# Mutating a nanobody against troponin C-akin-1 protein-like isoform X2

The target was troponin C-akin-1 protein-like isoform X2 from Hydractinia symbiolongicarpus.

Target sequence: MVRIFVYGTLKQGFPNFHFMHNPKNGVAKFVCNAVTVKKFPLVVASTAKIPFILNQEGIGERVCGEIFEVDEQMQNCLDNVERVGTFYDVKRLEVISEFDQLEVCPTYVLNEFHDHLLKLPMLRSYSGRWVEMFVPRNERLHITLEDLIKEVKKV

Starting nanobody, numbered sequentially along the chain: QVQLVESGGGLVQAGGSLRLSCAASGRTSGIRAMGWFRQAPGKEREFVAVVYLRGGTIDYAHSVKGRFTISRDNAKNTVYLQMNSLKPEDTAVYYCAVRARVGPGIYEPYWGQGTQVTVSS

The predicted pose of the binder on its target:
């Protein structure tokens, strides 16, 4: 079992939480709320309005999110869903739990991203209207995942 | 089963304007996206504009951005394309398209029959 930090669509009740809740994908258990120790840009970007932590420490806010405990099967499922290596990258971030405990958690981030993303609003928490604007993969009419990757990641 | 009927096409001089409409009927409750594509003779169909019903997110092809505007009338399940500053390169059959949820985890595209837009020099 590994503890991961999620800040976007995988959070409880958010558009992609169904991956976490499906027992065919493995086991995921909510642990607690947490916030990053360092500041990072959390932006909503691309045509599909996807939330990203950009791997540029010291800018933005201390990002709010949730800690989940996941088994190996669930971790492999989420890495595949997030297209680790082509879309997201995994970074171990320091987070402070709501119980004041420091943890180091794997987190999905963008390591190499277009500079224009730094001009977008930087959020403390992914919620509200930003979540409403998210376009799930199955609802997309015109754009492929590859197009979205090109939109946010440097070559 | 979603049926799409386009209207508003025609012949117009370069620099002119046209407004296309697309009315959706049938099982419209599952519609998640409405948009426009176009196909010129001998070319592949290309994206023009889309509105996503969740959150109202809008996108345009680069070639029409600033000249075309997509809008939607939620009450009538109708999407519009206002085309301004038309160029001969905009000449094409314009197709309305939707993406709709038709069952658990099942999403399908639906296409209209198209409307001709011809822009003369």
């Amino acid at each position: 079992m590994v503890r991961i930090f999620v800040y976007g669509t995988l959070k409880q009740g958010f558009p992609n939480f169904h991956f976490m809740h499906n027992p065919k994908n493995g086991v995921a258990k909510f642990v607690c709320n947490a916030v990053t120790v360092k500041k990072f840009p959390l932006v909503v970007a691309s045509t599909a309005k996807i939330p990203f932590i950009l791997n540029q420490e010291g800018i933005g806010e201390r990002v709010c999110g949730e800690i989940f405990e996941v088994d190996e099967q669930m971790q492999n499922c989420l890495d595949n869903v997030e297209r680790v290596g082509t879309f997201y990258d995994v970074k171990r971030l320091e987070v402070i739990s709501e119980f004041d405990q420091l943890e180091v958690c794997p987190t999905y981030v963008l390591n190499e991203f277009h500079d224009h993303l730094l001009k977008l609003p930087m959020l403390r928490s992914y919620s509200g209207r930003w979540v409403e604007m998210f376009v799930p993969r199955n609802e997309r009419l015109h754009i492929t995942l590859e197009d979205l990757i090109k939109e946010v990641k440097k070559v | 089963q979603v049926q799409l009927v386009e209207s508003g096409g025609g012949l117009v001089q370069a620099g002119g304007s046209l407004r296309l409409s697309c009315a959706a009927s049938g099982r419209t409750s599952g519609i998640r996206a409405m948009g426009w594509f176009r196909q010129a003779p001998g070319k592949e169909r290309e994206f023009v504009a889309v509105v996503y019903l969740r959150g109202g997110t809008i996108d345009y092809a680069h070639s029409v951005k600033g000249r075309f505007t997509i809008s939607r009338d939620n009450a009538k399940n109708t999407v519009y394309l206002q085309m301004n500053s038309l160029k001969p390169e905009d000449t094409a059959v314009y197709y309305c398209a939707v993406r709709a949820r038709v069952g658990p985890g099942i999403y399908e595209p639906y296409w209209g029959q198209g409307t001709q837009v011809t822009v003369s020099s």

All structures and binding outcomes here were computed from models of the complex, and none was measured.

1. The first design introduced M34K/R99K/P109K. Nanobody M34 only grazed target L141, and P109 had no persistent contact, while R99 lay against target E139 and L141 and hydrogen-bonded to the N138 backbone. Predicted affinity went up, making this the current lead. K99 let go of L141 but added a bond to the target's R140 backbone, and K109 both packed against L141 and bonded to its backbone. K34 remained peripheral. Lysines donating to the loop's carbonyls plausibly outweighed contacts lost at framework F37 and CDR3 A97, though no mutation was tested alone.

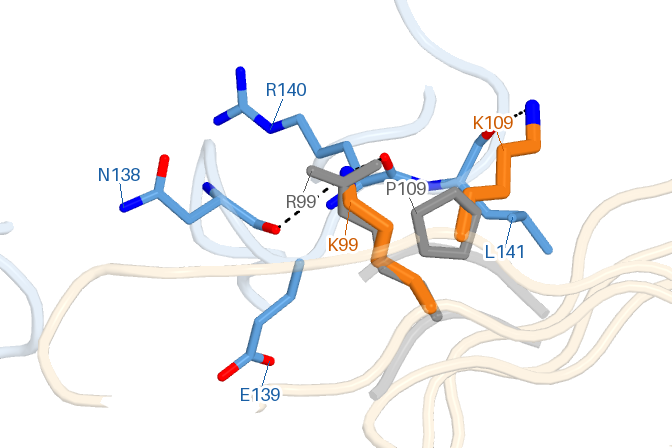
R99K and P109K beside target N138, E139, R140 and L141, with old side chains in gray, new ones in orange and target residues in blue. In every panel, a dashed line is a polar contact in that particular model; only those that persist from model to model count as bonds in the text.

2. Next came G35L/R54I/D59T. G35 in CDR1 skimmed target L141. In CDR2, R54 rested on target P136 and formed a salt bridge with E139, and D59 touched target T47 and hydrogen-bonded to H142. According to the prediction, this variant bound far worse than the current lead, with no reliable placement on the target. Isoleucine cannot make a salt bridge, and leucine may have crowded the space at 35; either could have contributed.

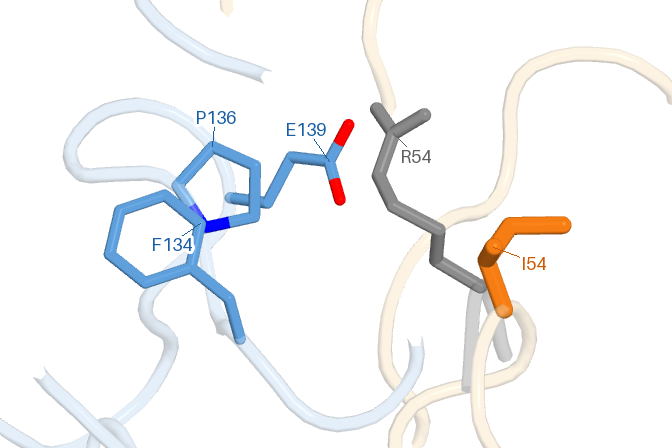
R54I near target F134, P136 and E139, with the variant laid onto the earlier pose.

3. In T57V/Y107T, the CDR2 threonine had touched target K49 and V135 and bonded to the M133 backbone, and the CDR3 tyrosine had leaned on target N138. The pair likely made a tighter binder, and it became the current lead. V57 packed against K49 and M133, suggesting that a nonpolar group suited those long side chains. T107 picked up a hydrogen bond to the N138 backbone as K99 lost its own, and nanobody R54 gained one to the target's F134 backbone. Any of these gains could have helped.

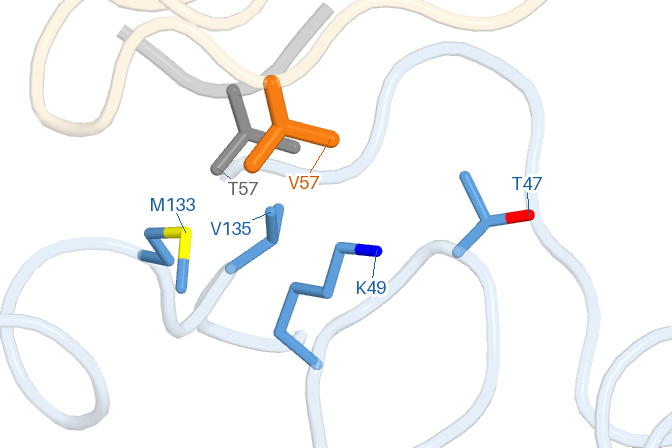
T57V among target T47, K49, M133 and V135.

4. R54H/K99E/G105D changed the arginine that touched target F134 and P136, the lysine that engaged target E139 and the R140 backbone, and a glycine at the edge of target N138. Computed binding was much lower, and the model could not settle on a complex. Removing two positive charges and adding two negative ones near E139 probably caused repulsion, and glutamate could not replace lysine as a hydrogen-bond donor.

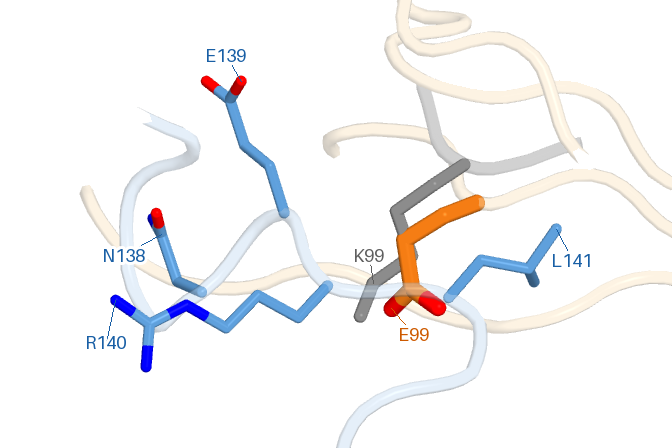
K99E beside target N138, E139, R140 and L141.

5. G35K/Y52W/K99R involved the glycine near target L141, the lysine against target E139, and Y52 of CDR2, which touched target V135 and R140 through I143 and hydrogen-bonded to H142 and the L141 backbone. The resulting nanobody was predicted to be a far looser binder than the current lead, with no dependable pose. Arginine at 99 had been accommodated at the start, so suspicion fell on the other two: tryptophan is bulkier than tyrosine and lacks its hydroxyl, and position 35 may have had little room.

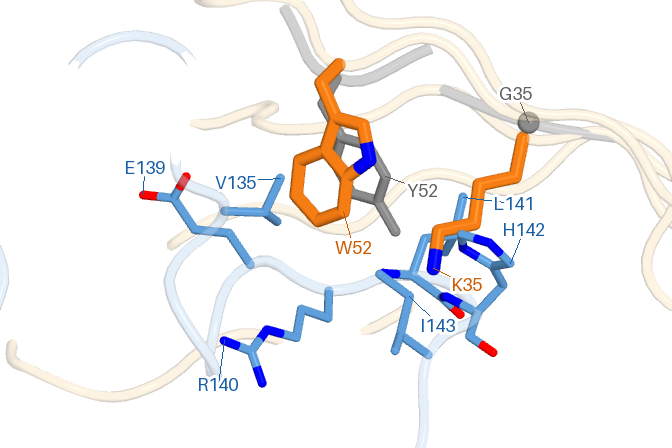
Y52W and G35K near target V135 and E139 through I143, with the variant laid onto the earlier pose.

6. V50T/T107M replaced a CDR2 valine lying against target L141 and H142, and the threonine bonded to the target's N138 backbone. Swapped into the current lead, these mutations left predicted binding about the same, and they were not kept. T50 preserved the packing and added a hydrogen bond to H142. M107 traded its hydrogen bond for contact with target E139, while K99 regained the N138 backbone. The gains and losses may simply have cancelled.

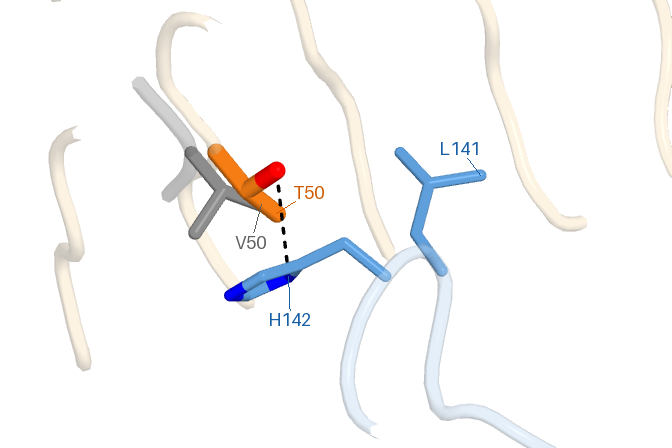
V50T next to target L141 and H142.

7. G55N/D59N/G105L altered a glycine that brushed target E132 and M133, the aspartate touching target T47 and H142, and the glycine near target N138. Predicted affinity rose, and this became the current lead. N55 hydrogen-bonded to the target's T47 and M133 backbones and packed against K49 and M133. N59 bonded to T47, and L105 reached target H18 while its backbone bonded to N138. Although several H142 contacts disappeared, the two amides, able to donate as well as accept hydrogen bonds, plausibly anchored CDR2 better.

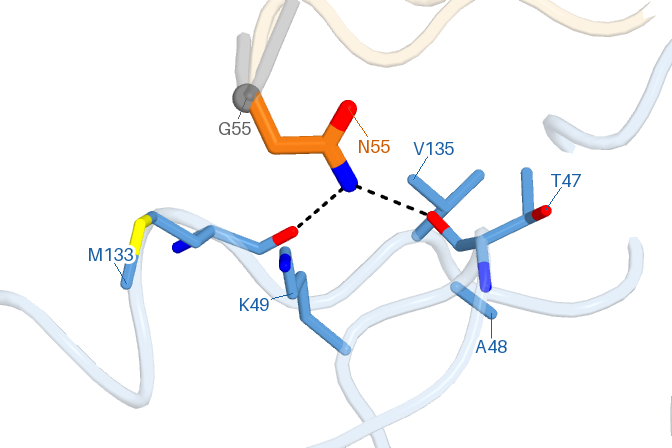
G55N among target T47, A48, K49, M133 and V135, with the old binder laid onto the new pose.

8. K99Y/I106E/E108P fell entirely within CDR3. K99 had been lying against target E139 and L141, I106 scarcely reached target N138, and E108 had no lasting contact. According to the prediction, the variant bound better, so it took over as the current lead. The nanobody shifted on the target: Y99 packed against L141 and hydrogen-bonded to H142, and Y52 gained contacts with E139 and L141, while nanobody R32, A33 and F37 lost contacts. Tyrosine's ring and hydroxyl seemed well matched to a leucine beside a histidine. E106 and P108 made little or no contact but may have reshaped CDR3.

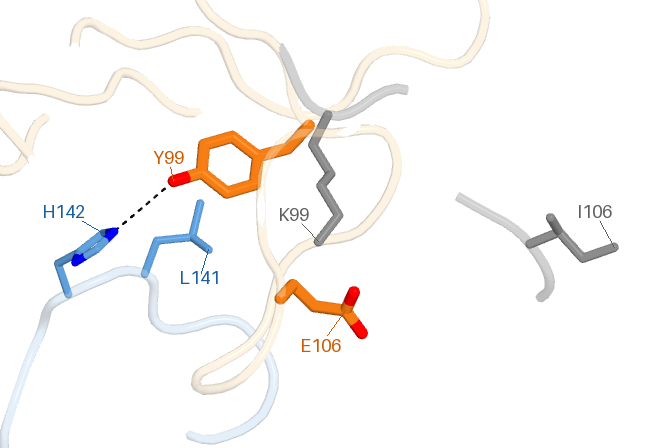
K99Y and I106E near target L141 and H142, with the old binder laid onto the new pose.

9. At the positions changed in Y52W/N55R/V102H, Y52 bonded to the target's E139 and L141 backbones, N55 to those of E132 and M133, and V102 of CDR3 sat against target E139 and L141. The combination likely made a far looser binder, and no convincing complex emerged. All three replacements were larger and may have overfilled the interface. Y52W had now appeared in two steep losses, though never alone.

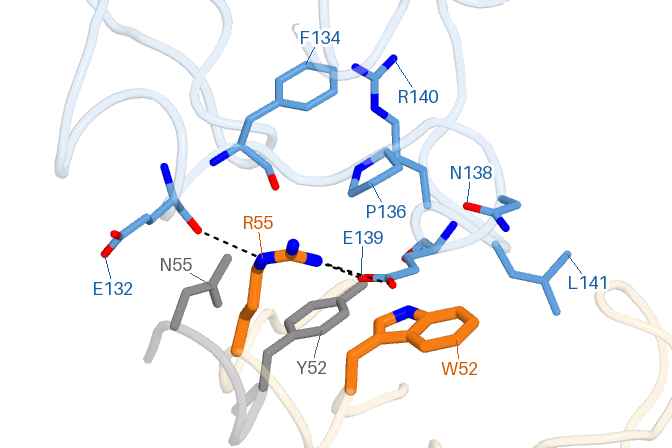
Y52W and N55R near target E132, F134, P136 and N138 through L141.

10. N55D/G103M changed the asparagine bonded to the target's E132 and M133 backbones and a CDR3 glycine running lightly along target N138 through L141. Modelled binding was sharply lower, with the placement uncertain. Aspartate cannot donate to backbone carbonyls and would bring negative charge close to E132. Methionine may also have been too large for a position so near the target loop.

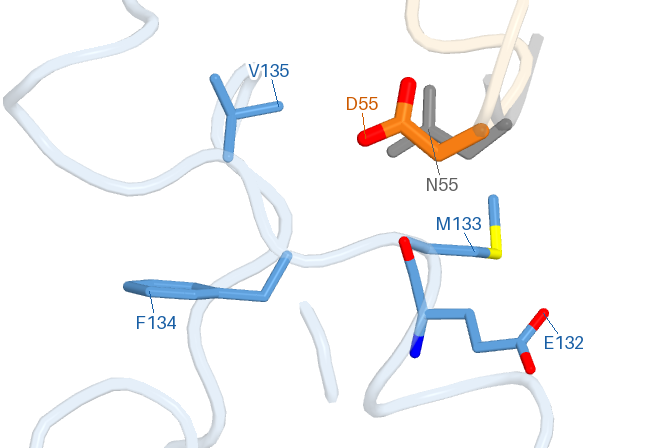
N55D beside target E132, M133, F134 and V135, with the variant laid onto the earlier pose.

11. In I58S/N59H/Y99I, the original I58 was marginal to target T47, but N59 now lay against target T47 and I143 and bonded to the L141 and H142 backbones, and Y99 held L141 and H142. This design was expected to bind much more loosely than the current lead and had no trustworthy pose. Isoleucine could not make Y99's hydrogen bond, and a histidine ring might not have reproduced the amide geometry at 59.

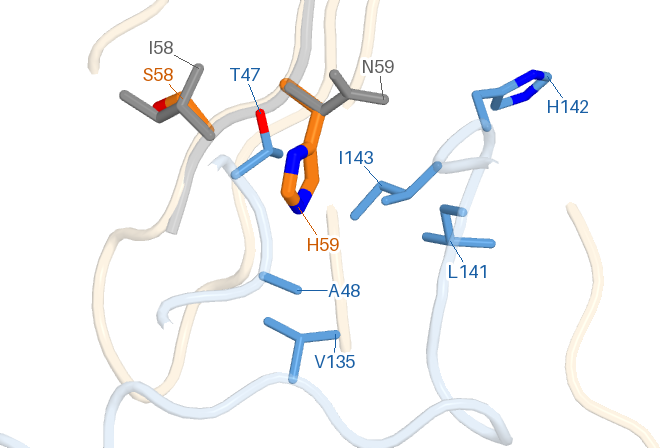
N59H and I58S near target T47, A48, V135, L141, H142 and I143, with the variant laid onto the earlier pose.

12. V57E/P104Y/E106M replaced the valine nestled among target K49, M133 and V135, a CDR3 proline against target N138, and a glutamate just reaching target L141. Introduced into the current lead, they severely impaired predicted binding and left the complex undefined. Despite the nearby K49, a carboxylate probably suited this largely nonpolar patch poorly, and losing the proline may have loosened CDR3.

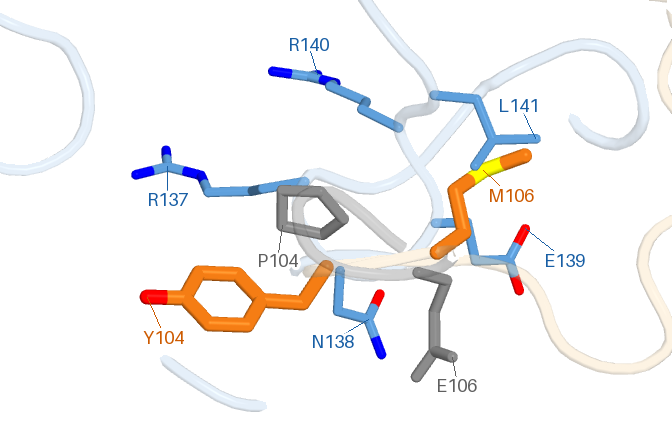
P104Y and E106M near target R137 through L141, with the variant laid onto the earlier pose.

13. V57F/N59S/V102N changed the valine against target K49, M133 and V135, the asparagine bonded to the target's L141 and H142 backbones, and the valine on target E139 and L141. Predicted affinity dropped steeply, and the model found no secure fit. Phenylalanine may have been too big, serine too short to span the same bonds, or asparagine too polar a partner for L141.

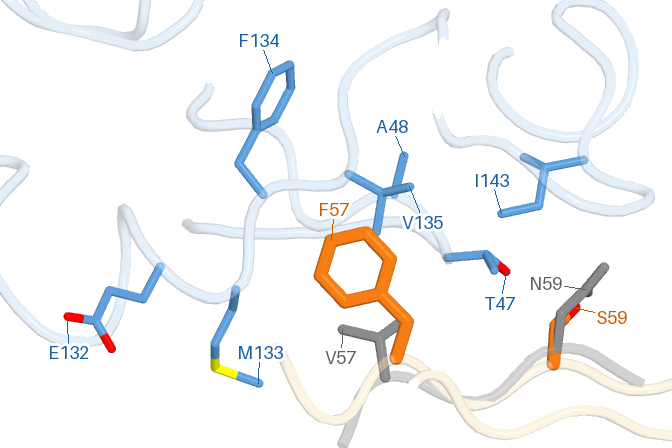
V57F and N59S near target T47, A48, E132 through V135 and I143, with the variant laid onto the earlier pose.

14. N55G/V57I/N59D enlarged the valine beside target M133 and V135 and restored the starting residues in place of the two asparagines bonded to target backbone. By the prediction, it bound far worse than the current lead, without a reliable pose. G55 and D59 had been tolerated earlier, so the shifted arrangement may have come to depend on the amides, although the extra bulk at 57 could also have mattered.

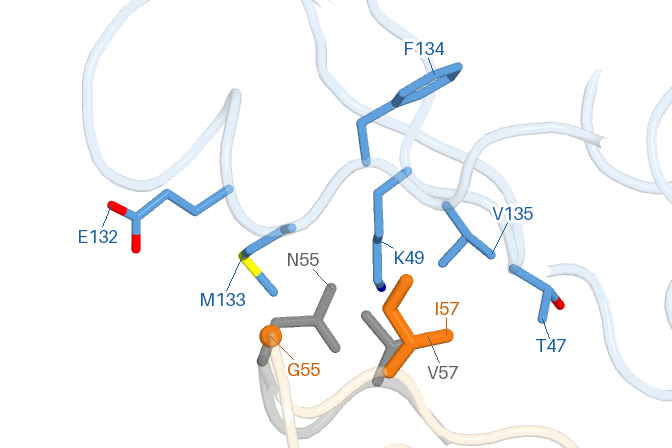
V57I and N55G near target T47, K49 and E132 through V135, with the variant laid onto the earlier pose.

15. N59D/G103L changed the asparagine bonded to the target's L141 and H142 backbones, along with the glycine skirting target N138 through L141. The pair likely made a much weaker binder, whose position could not be pinned down. Aspartate has asparagine's shape but lacks its donor group, which may have broken those bonds. Leucine, like methionine before it, may instead have crowded position 103.

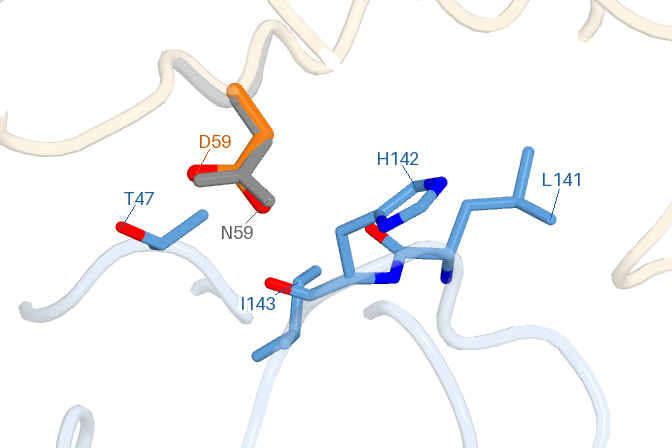
N59D near target T47, L141, H142 and I143, with the variant laid onto the earlier pose.

16. A33H/N55S/V102T replaced a CDR1 alanine at the fringe of target L141, the asparagine bonded to the target's E132 and M133 backbones, and the valine against target E139 and L141. Computed binding was far lower, and no credible complex formed. Serine may have fallen short of the backbone, threonine made the L141 contact more polar, and histidine added bulk; their effects could not be separated.

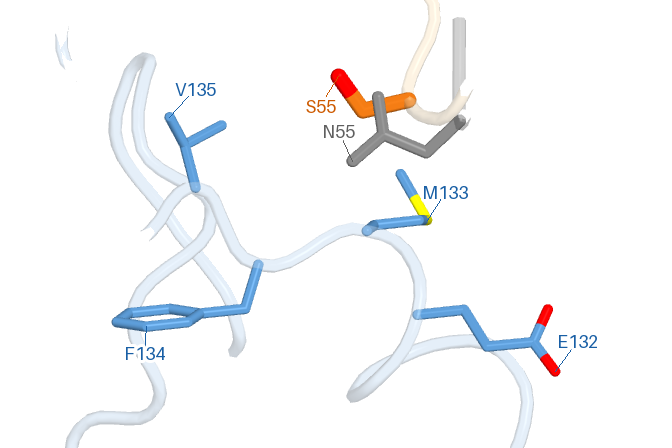
N55S beside target E132, M133, F134 and V135.

The best design overall was the eighth, which had a confidently modelled interface and was predicted to bind far better than the starting nanobody. Relative to the start, it carried M34K/G55N/T57V/D59N/R99Y/G105L/I106E/Y107T/E108P/P109K.

Final sequence: QVQLVESGGGLVQAGGSLRLSCAASGRTSGIRAKGWFRQAPGKEREFVAVVYLRNGVINYAHSVKGRFTISRDNAKNTVYLQMNSLKPEDTAVYYCAVYARVGPLETPKYWGQGTQVTVSS

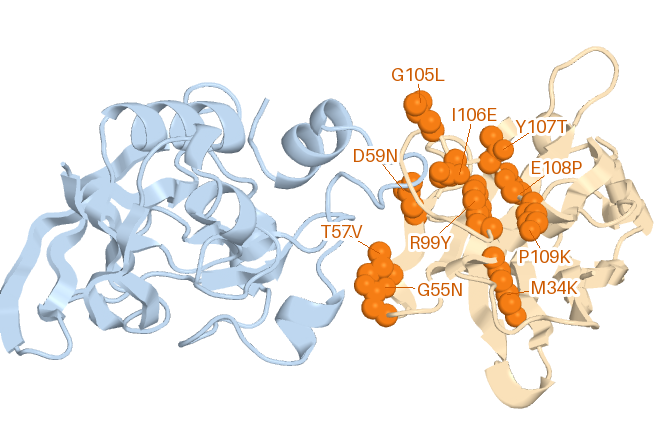
The whole final complex, with the target in pale blue, the nanobody in pale orange and side chains that differ from the start as orange spheres.

The predictions favored a binder that gripped the target from E132 to I143, with CDR2 supplying much of the hydrogen bonding to its backbone. That meant amides at nanobody positions 55 and 59, tyrosine at 52 for target V135, E139 and L141, and arginine at 54 to pair with E139. Compact nonpolar side chains suited 57, against target M133 and V135, and 50 and 102, against L141, although threonine was tolerated at 50. Tyrosine at 99 served both target L141 and H142, and P104 rested on N138. From the framework, F47 lay against target H142, H62 bonded to D147 and K65 paired with E151.

The predictions disfavored designs that replaced R54 or either asparagine, enlarged Y52, V57 or the glycines at 35 and 103, or put acidic side chains at 55, 57 or 99. Because every design changed several residues at once, these preferences remained inferences from combinations.